The target, a bacterial DUF192 domain-containing protein: MAKLINERTNQVILEDLRIAETFFSRFRGLMGVKSIPENSGLMITPCNSVHCFFMKFPIDVIFLDKENRVVHIMDSVKPGSISPIVRKAKYVIEANAYILNEKLQIGDKLIFNN

The starting design, a 77-residue minibinder: DDASSVFFSVALRREIIKLVAEYGLDPSELSEEEVLRLMLEAGERVLEEFRDDPEVRRLYREFARELEEELREFARQ

Backbone model:
């Protein structure tokens, strides 16, 4: 599991980041899951849009380009929501609501550290 | 390939929505196990409709393998 760090602030954003890169895990995402630990997140790669179908709790979603820069942020996305297609995005990171948006901004570069 | 994955994903979502309606389910109240079972049933429907497409067969096989592994964990409860 990797830690997610904001290069600009050197702040640890998430302590435990899981990666969904198989078709099943990317399609499933967090569907049906009751909750995740406060400082945990899920990276979905490749991915440039999300849906919150079957979601049980609100989430923060950030979209990143191939250079690990934040290109779009959706904060406190409610169950049942659908994002637009974010053409520049190569992957997304999902976490509990109110975790990601206060710790980063569009243009920030993220670092993944074991 | 990417196009086949997008196609399979769209078809899966369509079949899931149809199953929710057919069974009269409330998506917000489904357990994790129930969501996984719907996904498996939807995958079977997509495979049946597009059986002649080797990419659909490959994607279904991979999808079902992981999904069935997850379901076995719930069967132990």
């Amino acid at each position: 599991m990797a830690k997610l760090i904001n290069e600009r602030t050197n702040q640890v954003i998430l302590e435990d980041l899981r990666i969904a890169e198989t078709f099943f895990s990317r399609f499933r995402g967090l569907m049906g899951v009751k909750s995740i630990p406060e400082n945990s997140g899920l990276m979905i790669t490749p991915c440039n849009s999300v849906h919150c179908f079957f979601m049980k709790f609100p989430i923060d979603v950030i979209f990143l380009d191939k250079e690990n820069r934040v290109v779009h942020i959706m904060d406190s996305v409610k169950p049942g929501s659908i994002s637009p297609i974010v053409r520049k995005a190569k992957y997304v990171i999902e976490a509990n609501a109110y975790i990601l948006n206060e710790k980063l901004q569009i243009g920030d570069k993220l670092i993944f550290n074991n | 390939d990417d196009a086949s994955s997008v196609f399979f994903s769209v078809a899966l979502r369509r079949e899931i929505i149809k199953l929710v309606a057919e069974y009269g389910l409330d998506p917000s109240e489904l357990s994790e196990e129930e969501v996984l079972r719907l996904m498996l049933e939807a995958g079977e429907r997509v495979l049946e409709e597009f059986r002649d497409d080797p990419e659909v067969r490959r994607l279904y096989r991979e999808f079902a393998r992981e999904l069935e592994e997850e379901l076995r964990e719930f069967a132990r409860q």

The site on the target is rich in aromatic side chains. F23, F24 and F27 sit in a helical stretch with R26 and R28, while loops supply T22, M31, G32, V33, H51, F53, F54, M55, K56 and P79. The binder meets this surface with three helices and the loop joining the first two. Nothing here is measured: structures and effects on binding are all computed.

The first design changes I to M at position 16 in helix 1, where isoleucine touches target F27, F53 and F54. It is predicted to outperform the start and becomes the working design. Methionine keeps F27 and F54, while binder R13 picks up target F53. A flexible, unbranched chain may settle more easily between the rings.

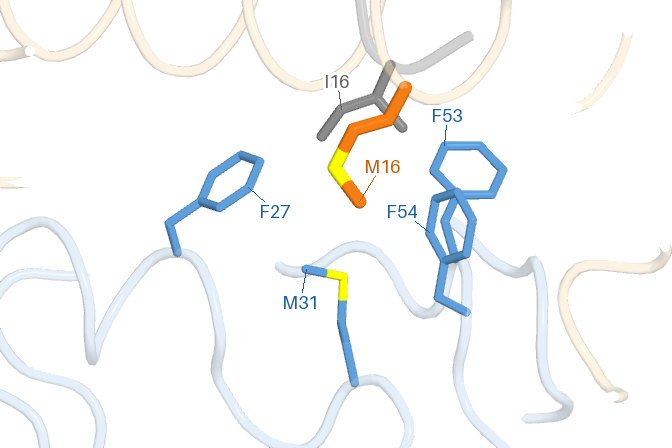
I to M at position 16 near target F27, M31, F53 and F54, with the old side chain gray, the new one orange and target residues blue. Dashes in these pictures mark polar contacts in a single prediction; only those that persist from model to model count as bonds in the text.

Next is F to G at position 63 in helix 3, where the ring lies against target F23 and F24. Predicted binding worsens, and the mutation is dropped. Glycine only grazes F24, probably leaving a hollow and weakening the helix.

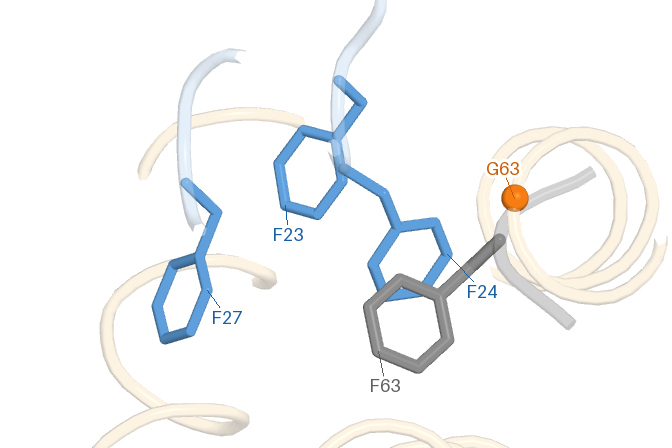
F to G at position 63, with target F23, F24 and F27.

Three mutations come together: V to L at position 35, E to K at 66 and L to Y at 67. The valine touches target M31, G32 and F54, the glutamate hydrogen-bonds to target T22, and both glutamate and leucine touch target F24. The working design is expected to remain by far the better binder. The variant cannot be placed reliably, and no single mutation can be blamed.

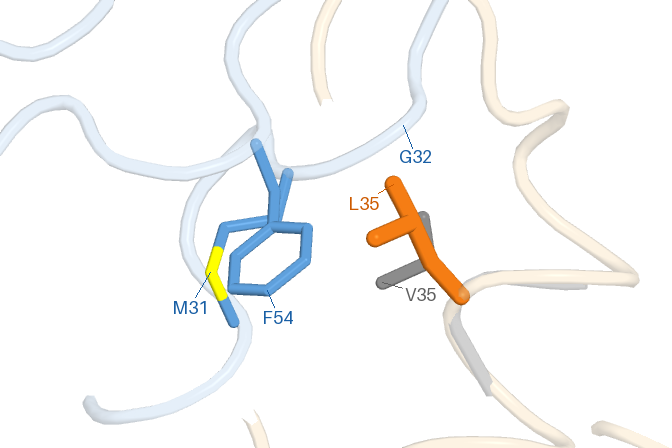
V to L at position 35, overlaid on the earlier pose, with target M31, G32 and F54.

E to F at position 66 alone replaces the helix 3 glutamate beside target T22 and F24. This makes for a far worse predicted binder, with no dependable pose, and is discarded. Phenylalanine cannot supply the side-chain hydrogen bond to T22, a plausible cause along with its bulk.

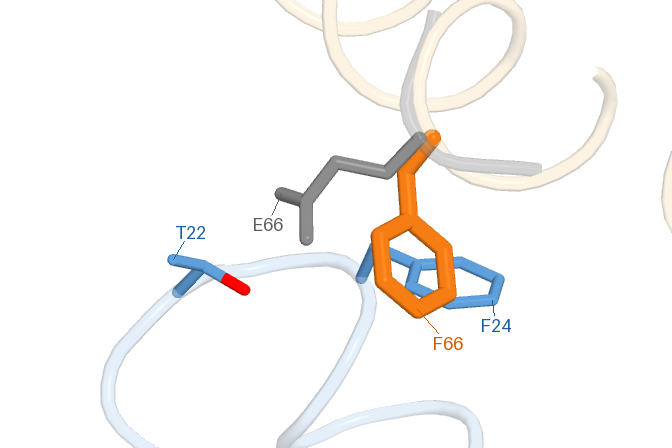
E to F at position 66, overlaid on the earlier pose, with target T22 and F24.

R to L at position 13 alters a helix 1 residue resting on target H51 and F53. Predicted affinity is gained, and this becomes the working design. Leucine keeps both contacts and adds target F54. This aromatic patch likely prefers a compact hydrocarbon to a partly buried charge.

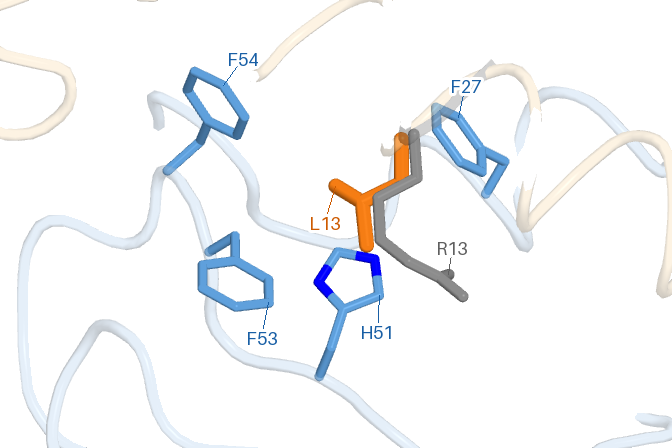
R to L at position 13, with target F27, H51, F53 and F54.

The next design combines S to F at position 9, M to L at 16, E to Y at 32 and E to M at 66. The serine touches target F23 and F27, the methionine target F27 and F54. Binder E32 forms a salt bridge with target R28, and binder E66 a hydrogen bond with target T22. The set is predicted to fall far short of the working design and yields no trustworthy pose. Losing both polar partners may matter, though the causes cannot be separated.

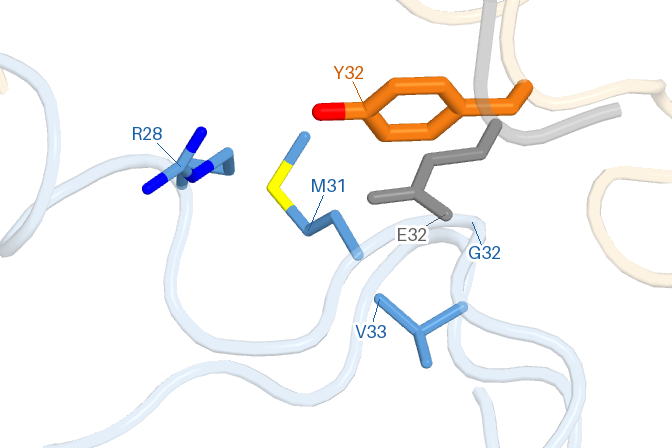
E to Y at position 32, with target R28, M31, G32 and V33.

F to Y at position 63 adds a hydroxyl to the ring against target F23 and F24. Modelled binding holds, and phenylalanine stays. Tyrosine keeps both contacts and reaches target F27. Set beside glycine, this suggests that the ring's bulk is what counts.

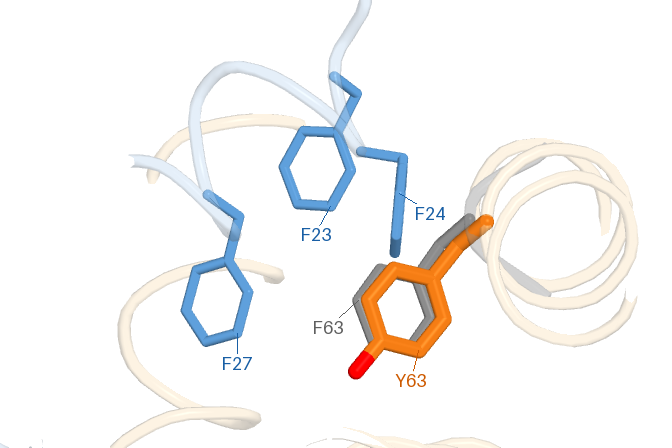
F to Y at position 63, with target F23, F24 and F27.

With L to M at position 38, a helix 2 contact with target F54, the working design is expected to be matched, so it stands. Methionine also touches F54, and either hydrophobic chain seems adequate.

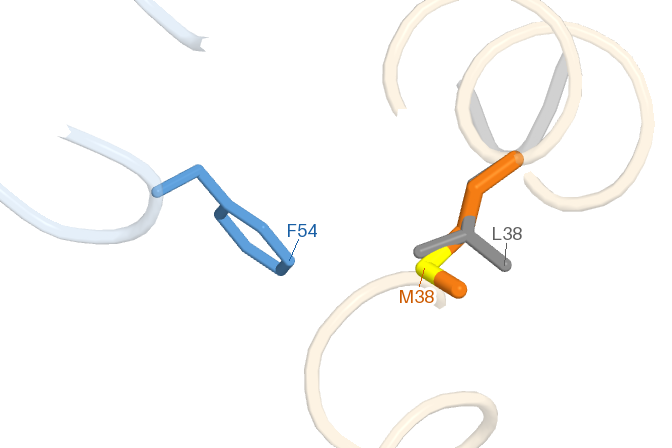
L to M at position 38, with target F54.

L to M at position 67, where helix 3 meets target F24, makes for a worse predicted binder and is dropped. Methionine still touches F24, but binder E32 and V35 lose packing against target R28 and G32, respectively. The longer chain may fit less comfortably.

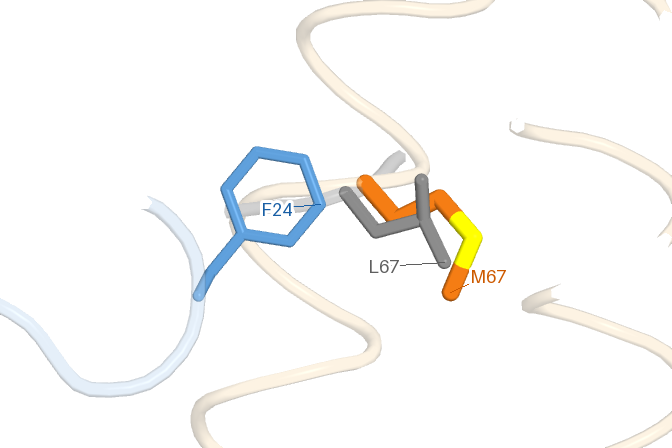
L to M at position 67, with target F24.

L to A at position 67 shortens the same side chain facing target F24. Predicted affinity is neither gained nor lost, and leucine stays. Alanine still reaches F24, so bulk seems unnecessary. The packing lost with methionine is lost here too, so it does not explain that result.

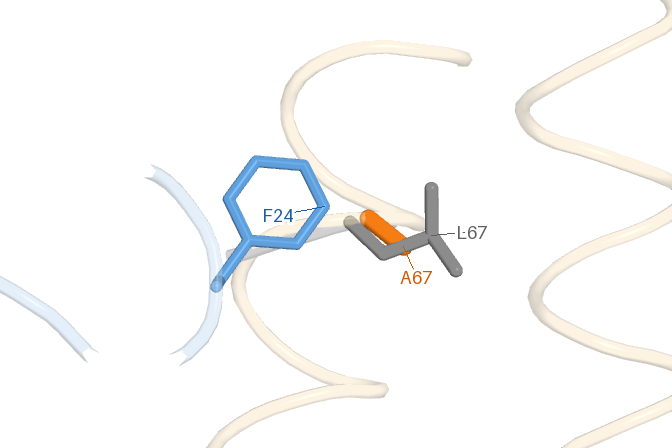
L to A at position 67, with target F24.

S to G at position 9 removes a small helix 1 side chain touching target F23 and F27. In the prediction it matches the working design, which is retained. Glycine only brushes those rings, while binder L13 gains target F27, perhaps compensating.

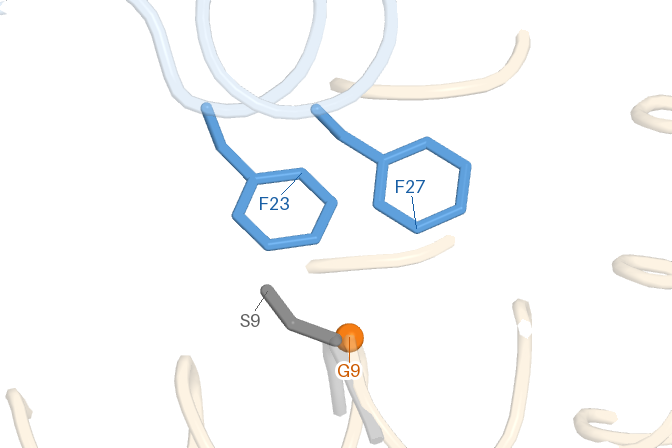
S to G at position 9, with target F23 and F27.

L to F at position 67 puts a ring where leucine meets target F24. Computed binding worsens sharply, and the mutation is discarded. The F24 contact survives, but binder L13, E32 and V35 lose packing against target F54, R28 and G32, respectively. With alanine tolerated and methionine unfavorable, limited room is the likely explanation.

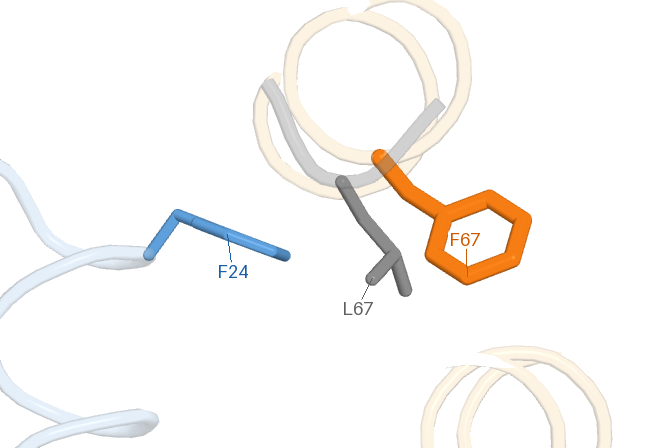
L to F at position 67, with target F24.

Next come S to E at position 5, S to E at 28 and E to A at 70. Binder S5 touches target F23, binder S28 grazes target K56 from the loop, and binder E70 touches target F24 and pairs with target R28. With these, the working design is expected to be outperformed, and all three are carried forward. Binder E5 adds a salt bridge to target R26, binder E28 meets target P79, and binder E29 gains a backbone hydrogen bond to target K56. The alanine keeps F24 but gives up the salt bridge. The new contacts may outweigh that loss, though no mutation is isolated.

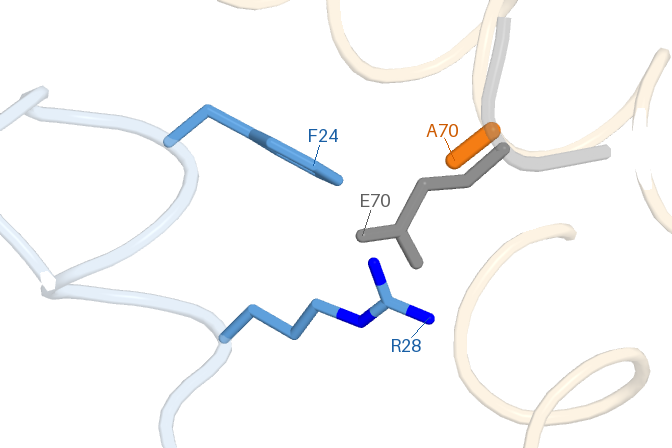
E to A at position 70, with target F24 and R28.

Helix 1 takes S to A at position 4, I to L at 17 and Y to R at 23. Only the isoleucine has a steady contact, with target F53. The set makes for an essentially unchanged predicted binder and is not kept. Leucine touches target F53 and F54, while the other two positions remain off the interface.

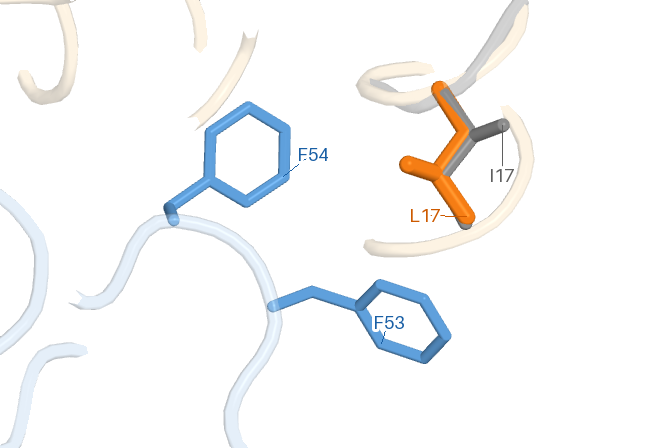
I to L at position 17, with target F53 and F54.

Another design joins D to S at position 1, S to G at 9, V to T at 20 and L to A at 67. The aspartate has no steady contact, the serine touches target F23 and F27, the valine target F54 and the leucine target F24. Predicted affinity is gained, and this becomes the working design. Threonine and alanine keep their partners, glycine makes only glancing contact, and binder M39 gains target F24. Binder V35 loses target F54, and binder A70 loses target F24. The contacts do not explain the gain, and the mutations at 9 and 67 were each neutral alone.

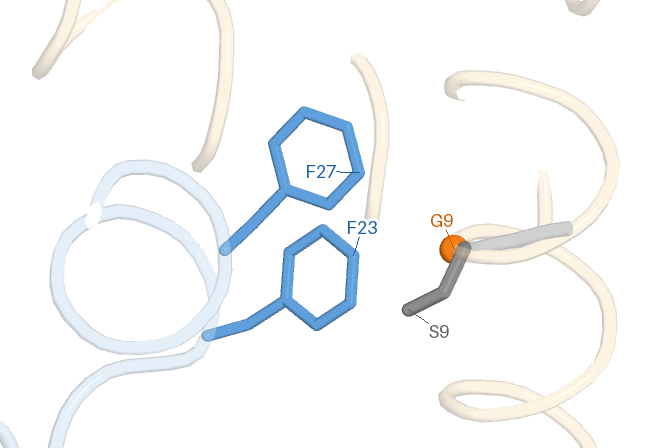
S to G at position 9, with target F23 and F27.

G to A at position 9 adds a methyl where glycine skims target F23 and F27. It is predicted to match the working design, and glycine stays. Alanine sits against both rings, so closer packing here apparently adds little.

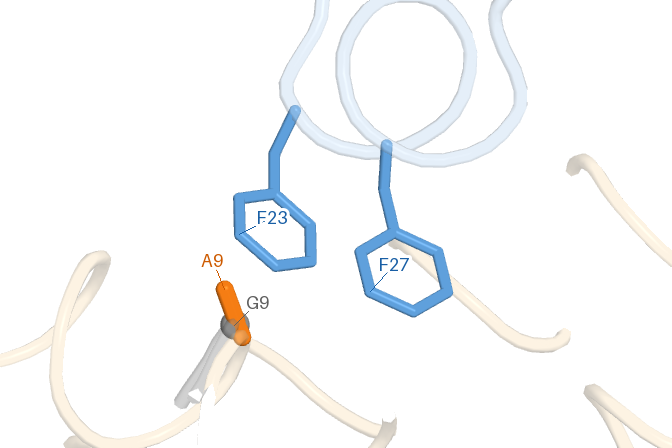
G to A at position 9, with target F23 and F27.

The loop and the start of helix 2 take E to D at position 28, L to F at 30, S to E at 31 and E to M at 32. Binder E28 and L30 make backbone hydrogen bonds to target K56 and touch target P79 and F54, respectively. Binder S31 grazes target G32, and binder E32 pairs with target R28. Predicted binding worsens, and the set is dropped. The new glutamate forms salt bridges with target K34 and K56, but the R28 bridge, the P79 contact and binder E29's bond to K56 disappear. Together these losses may outweigh the new pairings.

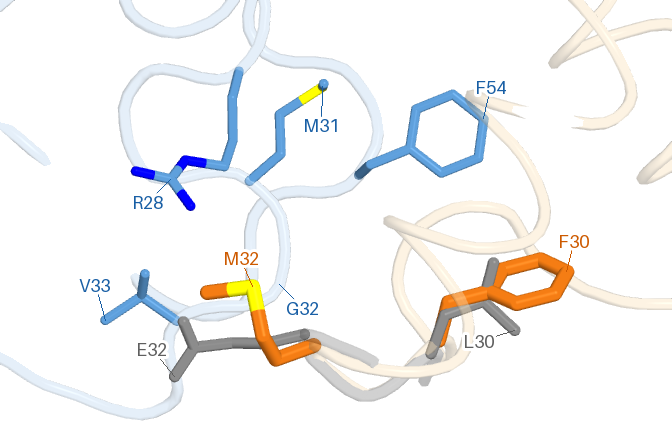
E to M at position 32 and L to F at 30, with target R28, M31, G32, V33 and F54.

T to R at position 20, L to F at 30 and M to K at 39 replace two residues touching target F54 and a methionine against target F24, F27 and R28. Much predicted affinity is lost, no reliable pose emerges, and the working design stands. Positive charges in hydrophobic sites, one beside target R28, are a plausible cause, though untested separately.

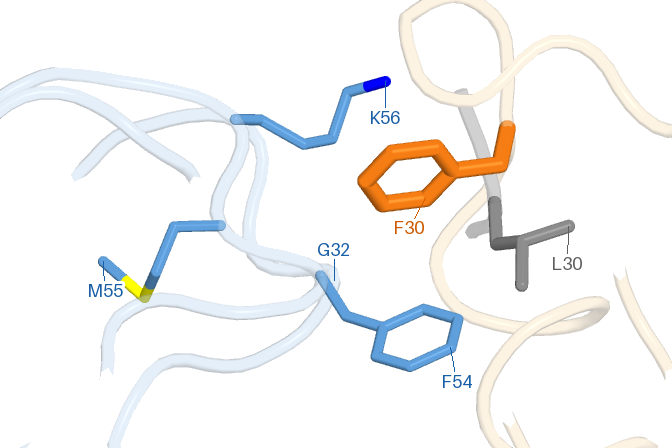
L to F at position 30, with target G32, F54, M55 and K56.

The best design overall carries S1, E5, G9, L13, M16, T20, E28, A67 and A70. It has a confidently modelled interface and is predicted to bind far better than the start.

Its sequence: SDASEVFFGVALLREMIKLTAEYGLDPEELSEEEVLRLMLEAGERVLEEFRDDPEVRRLYREFAREAEEALREFARQ

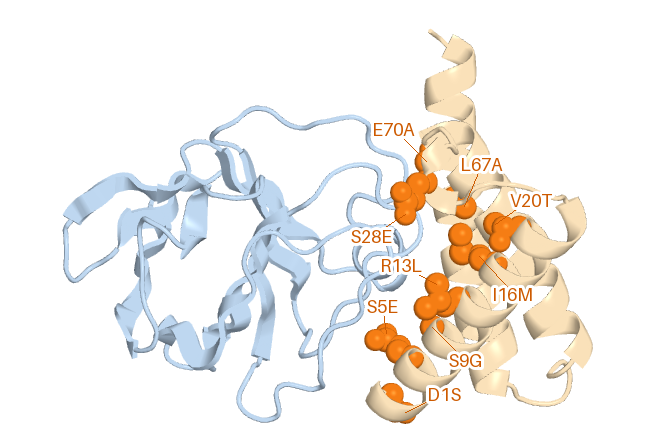
The final complex, with the target pale blue, the binder pale orange and side chains that differ from the start as orange spheres.

The predictions favor a hydrophobic face over the target's two aromatic patches. Binder F8, L12, L36, M39 and a ring at 63 cover target F23, F24 and F27. Binder L13 and M16, each beneficial as a single mutation, join I17, L30 and L38 around target F53 and F54. Small residues suffice at binder position 9, and alanine or leucine suits 67.

At the rim, the favored design pairs binder E5 with target R26, binder E32 with target R28 and binder E66 with target T22, while binder positions 28 to 30 make backbone hydrogen bonds to target K56. The predictions disfavor glycine at 63, phenylalanine at 66, and methionine or phenylalanine at 67. On the weaker evidence of combined mutations, they also argue against removing the acid at 32 or placing positive charges at 20 and 39.